# Fitting an antibody Fv to a fibronectin type-III domain-containing protein

How do you bind a surface where charged side chains sit among aromatic rings and exposed hydrophobic groups? Covering the nonpolar parts is usually favorable, but any polar group that loses its water needs a new partner. That is the problem posed by the strands and loops of this site, on a fibronectin type-III domain-containing protein from Cytophagales.

Target sequence: MLTLAPTATLELHLVPAGRRLDFTISPAQFAYVYRRGRGQHWECVARNACSPYLDRMPISPDATYEYVVQYRDASGLVTSKTPIVRVAPAMLPAIPSWVSLR

Starting antibody Fv: VH: EVQLVQSGAEVKKPGESLKISCKGSGYTITDLPIGWVRQMPGKGLEWMGMINLDNSGPRYSPSFQGQVTISADKSITTAYLQWSSLKASDTAMYYCARRIDIPMVDALDPWGQGTLVTVSS VL: DIVMTQTPLSSPVTLGQPASISCRSSQSLLLDDGEYDLSWLQQRPGQPPRLLIYKASNRFSGVPDRFSGSGAGTDFTLKISRVEAEDVGVYYCMQTLKAPWTFGGGTKVEIK

Co-folded model of the target and the binder:
């Protein structure tokens, strides 16, 4: 039987409502979504999140934010994490994209 | 202020059962796990396992798997450590400690005051 | 299991002088964000442990600035710049990278 434990990935998408985070979650995993500004401390923005997760917090076009998903088991022990992904100023248009009614 | 208050000291005989408690008070987020740590007389610290009150799923150190039961009652913010049949070698100080309320950090704070369990014939 | 080895086992220190406690892990405690899952605890005589340092070098709230943590990979150090009478006790390092979470054997700091 093949081992089907894929490398945890985190995909970040800019959508009109904010940042959509796509990640894999297996049964018996609990996903915790963390966000930080560059050089700042992590903040837990979702506990036991579903994928996709939508972070609706407004951000300025000049801000740099990072996201990571940490997976925990039912006891609260960390079992794995995604890579850290970054919302950089180069990923945002000069005019805030969330203004659009698309 | 968050505090963990443990049940009082116990004097038991081998073969008896025991359940000790660890109650959280103050502004406690219940998805921060509570762990149990043993300190045998004159010895260091040993992690026994932990439980998340929200998910009610314990995890045990392999050295303690099958030797104790870790459980919780979320409604009263309380974790438990239980033996079905105590041995003299279970004589120790038992601490509970919560995972620290700092994102992405798995350190332990605060700690309970400890419960001394003495098992002798 | 990750084995944590502390040295020295005992550190008698003159009041006002520095103390240095070493902790070595059997494997790297490095996380993918460049931090380390290593904490330091203090246990004063007759008291429960308390947190001093988390993530190798971050001083916990209420901990005096004479305590500092440093290190990388498998080698970590707790320093007390000027030992005070209240610093007497046993100090433990602890890793939380992998279950089972494990502690060092402890270093007793005492005033000579």
């Amino acid at each position: 039987m093949l081992t089907l434990a894929p490398t945890a990935t985190l995909e970040l998408h800019l959508v009109p409502a904010g940042r959509r985070l796509d990640f894999t979650i297996s049964p018996a995993q609990f996903a915790y979504v963390y966000r930080r500004g560059r050089g700042q401390h992590w903040e837990c923005v979702a506990r036991n999140a579903c994928s996709p997760y939508l972070d609706r917090m407004p951000i300025s076009p000049d801000a740099t934010y990072e996201y990571v998903v940490q997976y925990r088991d039912a006891s609260g022990l960390v079992t794995s994490k995604t890579p850290i992904v970054r919302v950089a100023p180069a990923m945002l248009p000069a005019i805030p994209s969330w203004v659009s009614l698309r | 202020e968050v505090q963990l208050v443990q049940s009082g000291a116990e004097v038991k005989k081998p073969g008896e059962s025991l359940k000790i408690s660890c109650k959280g008070s103050g502004y406690t987020i219940t998805d921060l796990p509570i762990g149990w740590v043993r300190q045998m007389p004159g010895k260091g610290l040993e992690w026994m396992g932990m439980i998340n009150l929200d998910n009610s799923g314990p995890r045990y150190s392999p050295s303690f798997q099958g030797q104790v039961t870790i459980s919780a009652d979320k409604s009263i913010t309380t974790a438990y450590l239980q033996w079905s049949s105590l041995k003299a070698s279970d004589t120790a100080m038992y601490y509970c400690a919560r995972r620290i309320d700092i994102p992405m950090v798995d350190a332990l704070d605060p700690w309970g005051q400890g419960t001394l369990v003495t098992v002798s014939s | 299991d990750i084995v944590m080895t502390q040295t020295p086992l005992s550190s008698p220190v003159t009041l006002g002088q520095p103390a240095s406690i070493s902790c070595r892990s059997s494997q790297s405690l490095l996380l993918d964000d460049g931090e380390y899952d290593l904490s330091w605890l203090q246990q004063r005589p007759g008291q429960p442990p308390r947190l001093l340092i988390y993530k190798a070098s971050n001083r916990f709230s209420g901990v005096p600035d004479r305590f500092s943590g440093s290190g990388a990979g498998t080698d970590f150090t707790l320093k007390i710049s000027r030992v005070e009478a209240e610093d007497v006790g046993v100090y433990y390092c602890m890793q939380t990278l992998k279950a089972p979470w494990t502690f060092g054997g402890g270093t007793k700091v005492e005033i000579k």

All structures and binding effects here are computed rather than measured, so they may be mistaken. Binder residues are labelled heavy or light and numbered sequentially along each chain, without an antibody numbering scheme. Each variant is built on and compared with the working design, meaning the best one so far.

## 1. Heavy I29Q

Heavy I29Q, in CDR-H1, is predicted to leave binding about the same. The isoleucine only grazes target R47, whereas glutamine lies against it and forms a hydrogen bond. That bond may merely repay the cost of taking the amide out of water. The working design keeps isoleucine.

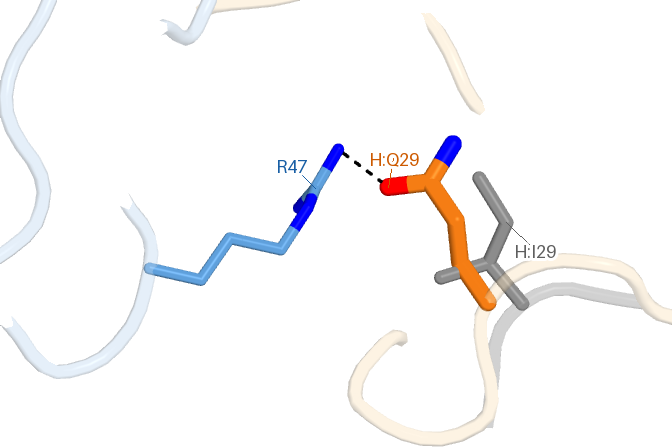
Heavy I29Q beside target R47, with the old side chain gray, the new one orange and the target blue. Here and below, any dashes link polar atoms that lie close in one sampled model; a bond that most other predictions lack is treated as absent in the text.

## 2. Heavy I51L and R99S

Together, heavy I51L in CDR-H2 and heavy R99S in CDR-H3 are predicted to diminish binding greatly. Beforehand, heavy I51 brushes target S75, and heavy R99 sits near another positive charge, target R72. Removing that repulsion looks attractive, yet the variant cannot be placed reliably on the target. Either residue might support its loop's shape, but the pair cannot be separated, and both mutations are dropped.

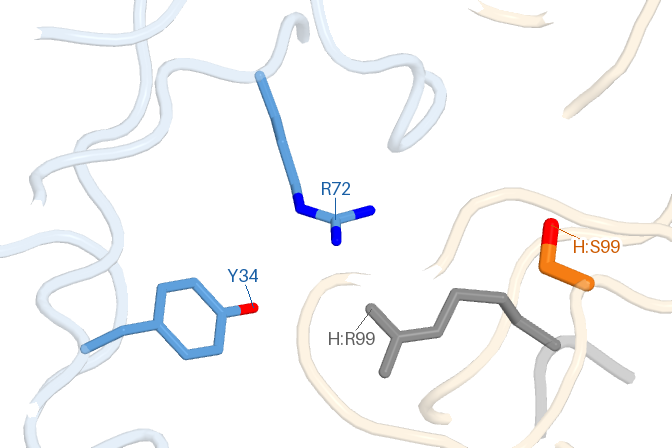
Heavy R99S with target Y34 and R72.

## 3. Heavy D31E

Heavy D31E, in CDR-H1, is predicted to diminish binding sharply. Aspartate forms a salt bridge with target R47, while the glutamate variant has no dependable bound structure. The charge is unchanged and the side chain only one methylene longer, which suggests that reach and geometry matter here. Aspartate stays.

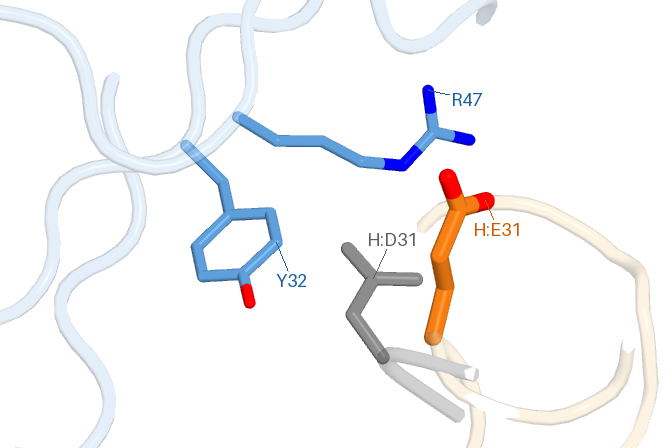
Heavy D31E with target Y32 and R47.

## 4. Heavy I51T and light L31N

Pairing heavy I51T with light L31N, in CDR-L1, is predicted to diminish binding severely. The original residues make only glancing contact, heavy I51 with target S75 and light L31 with target K81, and the variant yields no trustworthy complex. Such faint contacts do not explain the loss. Neither polar replacement is kept.

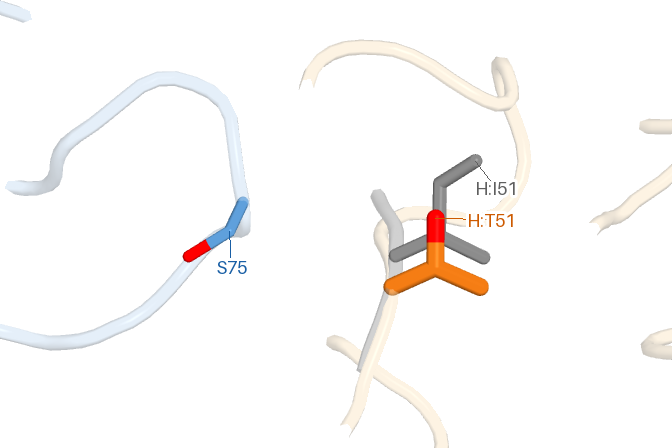
Heavy I51T next to target S75.

## 5. Heavy P33V

The CDR-H1 mutation heavy P33V is predicted to boost binding. Proline rests against target G76, while valine only skims target S75 and G76. The gains appear elsewhere: heavy D31 now lies against target Y32, and light D33 hydrogen-bonds to target W42. Removing the proline ring may let the loop, and the Fv with it, settle differently. Valine enters the working design.

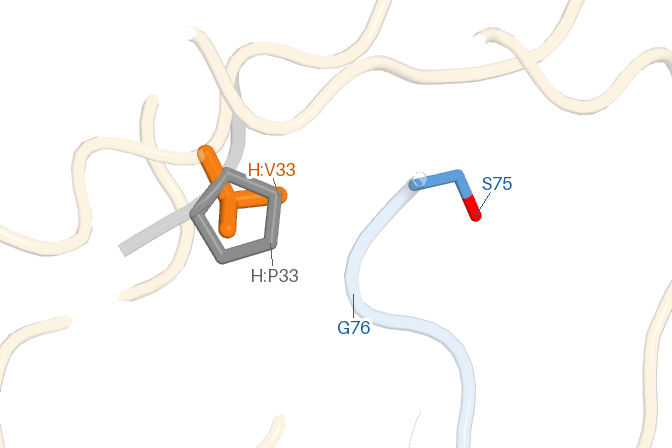
Heavy P33V with target S75 and G76.

## 6. Heavy D31S

With heavy D31S, predicted binding is greatly diminished. In the working design, this aspartate hydrogen-bonds to target Y32 and forms a salt bridge with target R47, nestling against both. The serine variant has no reliable placement. A short, neutral hydroxyl probably cannot stand in for the carboxylate, and the mutation is set aside.

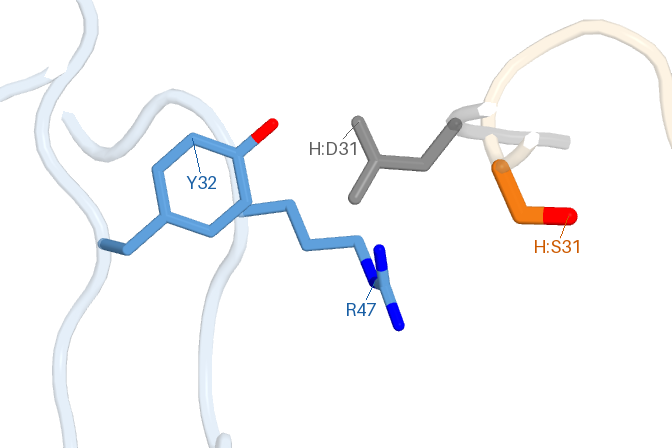
Heavy D31S with target Y32 and R47.

## 7. Heavy V33R

Heavy V33R is predicted to diminish binding by a wide margin. Valine sits lightly against target S75 and G76, and with arginine the bound arrangement becomes uncertain. A long, positive side chain plausibly crowds this loop or is repelled by target R47 and R72. Valine remains.

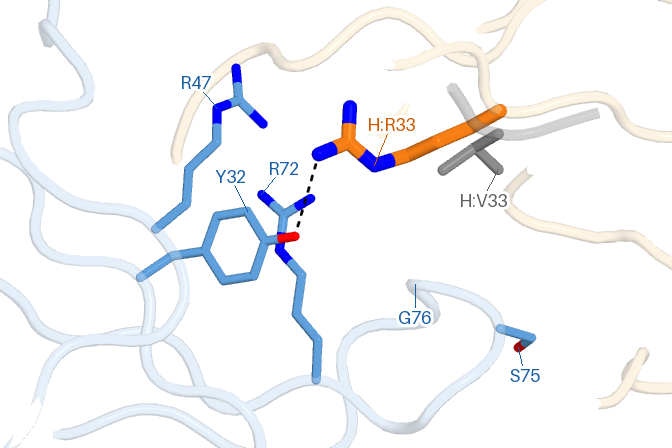
Heavy V33R with target Y32, R47, R72, S75 and G76.

## 8. Heavy D31A and D106F

Combining heavy D31A with heavy D106F, in CDR-H3, is predicted to diminish binding drastically. Heavy D31 engages target Y32 and R47, and heavy D106 pairs with target R72. Neither alanine nor phenylalanine can form a salt bridge, and no credible complex emerges. Since changing heavy D31 alone is already so costly, this says little about heavy D106. Both aspartates stay.

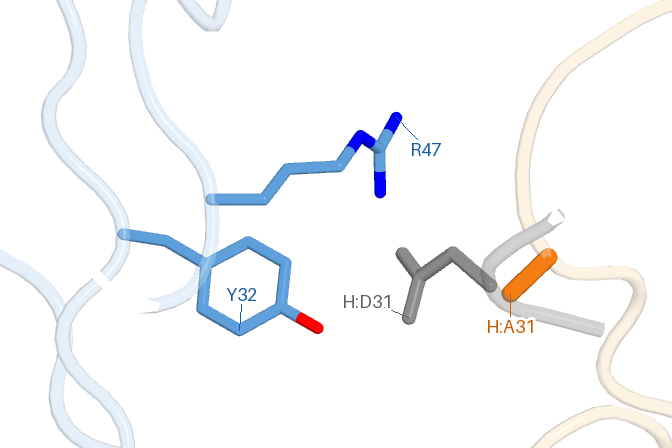
Heavy D31A with target Y32 and R47.

## 9. Heavy D31Y and M104Q

The variant carrying heavy D31Y and, in CDR-H3, heavy M104Q has greatly diminished predicted binding. Methionine lies against target Y34, W42, V68 and Q70, a largely nonpolar patch that should suit its flexible thioether. Glutamine brings an amide there, while tyrosine removes the charge facing target R47. The new contacts cannot be modelled reliably, and either mutation could be responsible. Neither is carried forward.

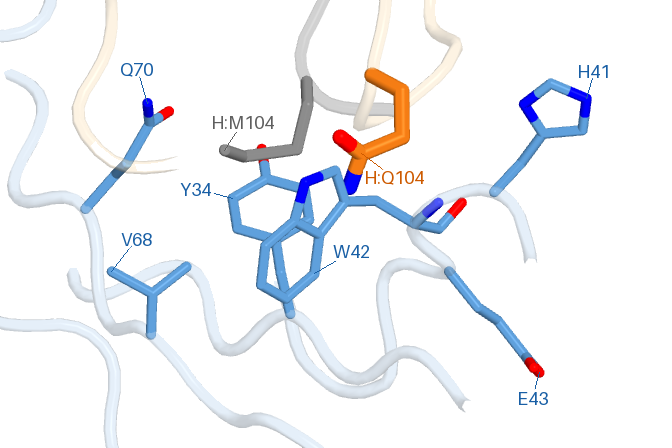
Heavy M104Q, overlaid on the working design's pose, with target Y34, H41, W42, E43, V68 and Q70.

## 10. Heavy N52Q and P58A

Heavy N52Q and P58A, both in CDR-H2, are together predicted to boost binding. Glutamine still rests against target S75, although the backbone-to-backbone hydrogen bond at this position disappears. Alanine, like the proline before it, hardly reaches target S75. Heavy N55 also loses its packing against target F30 and A74, and heavy G57 loses its backbone hydrogen bond to target S75.

These losses do not explain an improvement. The loop may adopt a less strained shape, but neither mutation can be credited alone. Both join the working design.

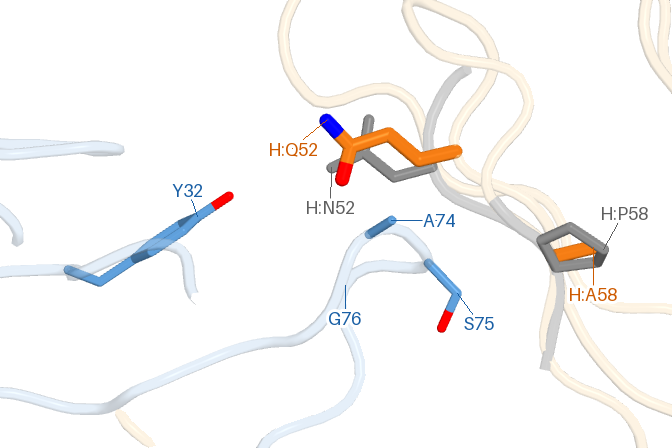
Heavy N52Q and P58A with target Y32, A74, S75 and G76.

## 11. Heavy I51T

On its own, heavy I51T is predicted to diminish binding strongly. Both side chains make only marginal contact with target S75, but the surroundings rearrange. Heavy D31 gains a salt bridge with target R72, and heavy Q52 gains hydrogen bonds to target Y32 and the S75 backbone. Meanwhile, heavy M50 stops packing against target S75, heavy N55 loses its hydrogen bond to the target A74 backbone, and the heavy M104 backbone loses its bond to target Q70.

Isoleucine probably supports CDR-H2 from within, which could also account for variant 4. It stays in the working design.

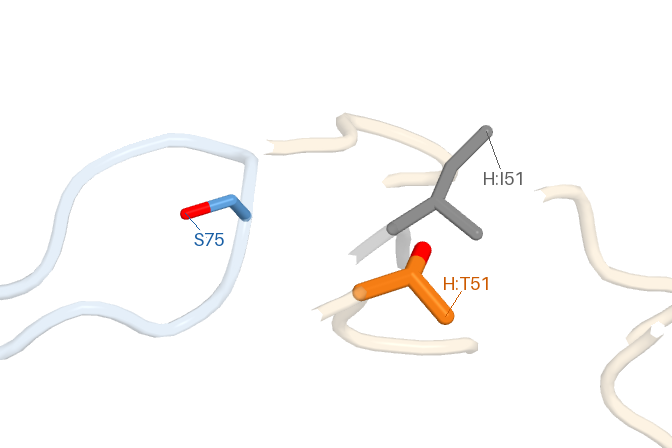
Heavy I51T beside target S75.

## 12. Heavy P103D

In CDR-H3, heavy P103D is predicted to boost binding. Proline leans on target Y34 and W42. Aspartate instead sits against target H41 and hydrogen-bonds to it and to the backbone of target W42. Farther away, heavy N55 regains its packing against target A74, and light D32 forms a salt bridge with target K81.

This target loop seems to offer polar partners that a carboxylate can use and a proline ring cannot. The mutation is carried forward.

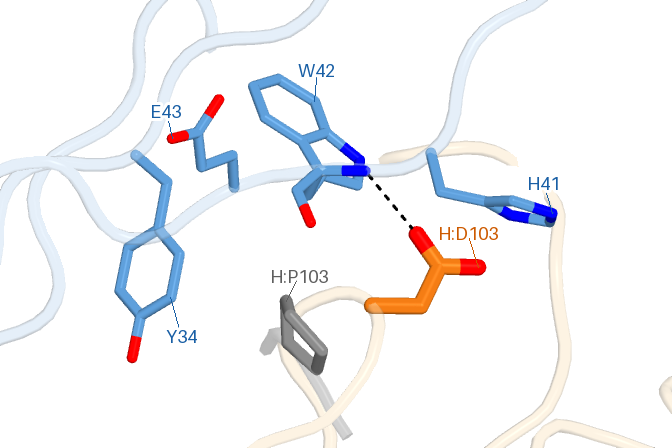
Heavy P103D with target Y34, H41, W42 and E43.

## 13. Heavy Q52K and D103W

Introducing heavy Q52K with heavy D103W is predicted to diminish binding. Lysine keeps the contact with target S75 and adds a hydrogen bond to target Y32. Tryptophan still touches target H41 but gives up the hydrogen bonds to it and to the target W42 backbone. Those lost bonds, or extra positive charge near the target's arginines, could explain the decline. Neither mutation is kept.

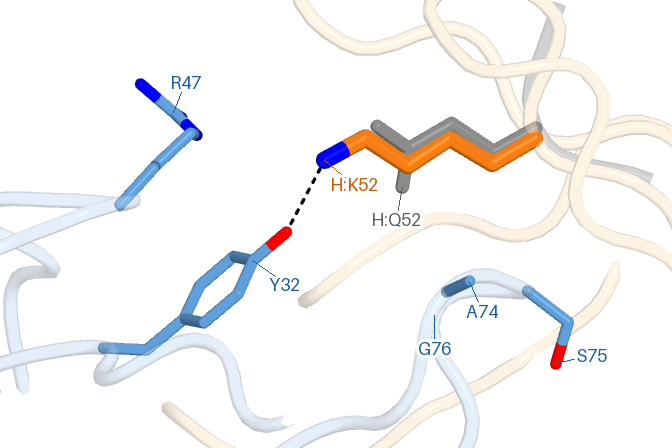
Heavy Q52K with target Y32, R47, A74, S75 and G76.

## 14. Heavy R59S

Predicted binding is essentially unchanged by heavy R59S in CDR-H2. Serine trades arginine's salt bridge with target D73 for a hydrogen bond to target S75, while staying against target L77. Framework residue heavy W47 gains contact with target L77, and heavy M50 loses its packing against target S75. The exchanges may roughly cancel, and the working design retains arginine.

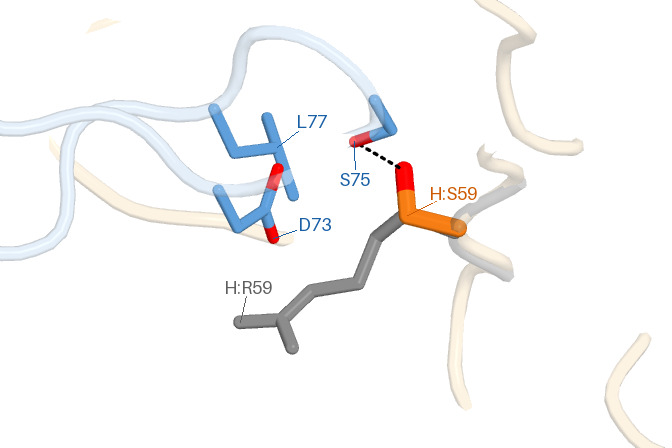
Heavy R59S with target D73, S75 and L77.

## 15. Heavy D101R

Reversing a CDR-H3 charge with heavy D101R is predicted to diminish binding. Aspartate touches and hydrogen-bonds to target Y34 and forms a salt bridge with target R72. Arginine keeps a hydrogen bond to target Y34 and stretches across target Y32, C44 and R72, but puts positive charge near target R47 and R72. Packing is also lost between heavy M50 and target S75, and between heavy M104 and target Q70. Replacing attraction with repulsion likely outweighs the added contact, and aspartate stays.

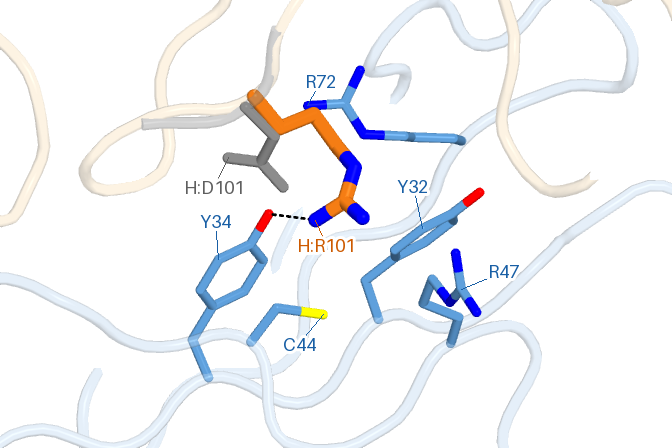
Heavy D101R with target Y32, Y34, C44, R47 and R72.

## The final design and what this target favors

The best design in the series carries heavy P33V, N52Q, P58A and P103D, which together are predicted to boost binding greatly over the start. Its interface is modelled with confidence.

Final sequence: VH: EVQLVQSGAEVKKPGESLKISCKGSGYTITDLVIGWVRQMPGKGLEWMGMIQLDNSGARYSPSFQGQVTISADKSITTAYLQWSSLKASDTAMYYCARRIDIDMVDALDPWGQGTLVTVSS VL: DIVMTQTPLSSPVTLGQPASISCRSSQSLLLDDGEYDLSWLQQRPGQPPRLLIYKASNRFSGVPDRFSGSGAGTDFTLKISRVEAEDVGVYYCMQTLKAPWTFGGGTKVEIK

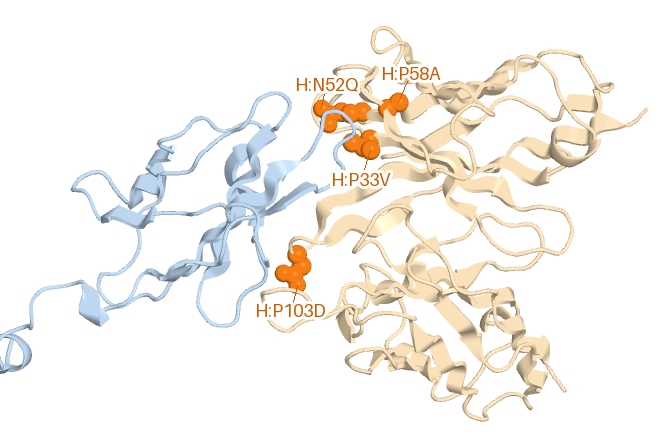
The whole final complex, with the target pale blue, the binder pale orange and the side chains that differ from the start as orange spheres.

The predictions favor well-placed carboxylates facing the target's positive charges: heavy D31 at target R47, heavy D101 and D106 at target R72, and light D32 at target K81. The evidence is strongest for heavy D31, where even glutamate is very costly. Aspartate is also favored at heavy 103, where it hydrogen-bonds to the target loop containing H41 and W42.

Nonpolar contacts complete the modelled interface. Heavy M104 covers target Y34, W42 and V68, while heavy M50, light A99 and light W101 surround target L77, although no variant isolates their contributions. The predictions also prefer valine at heavy 33, isoleucine at heavy 51, and heavy Q52 paired with heavy A58. Heavy 59 accepts arginine or serine.

By these predictions, the things to avoid are replacing heavy D31, putting arginine at heavy 33 or 101, and putting threonine at heavy 51, a position that matters despite hardly reaching the target.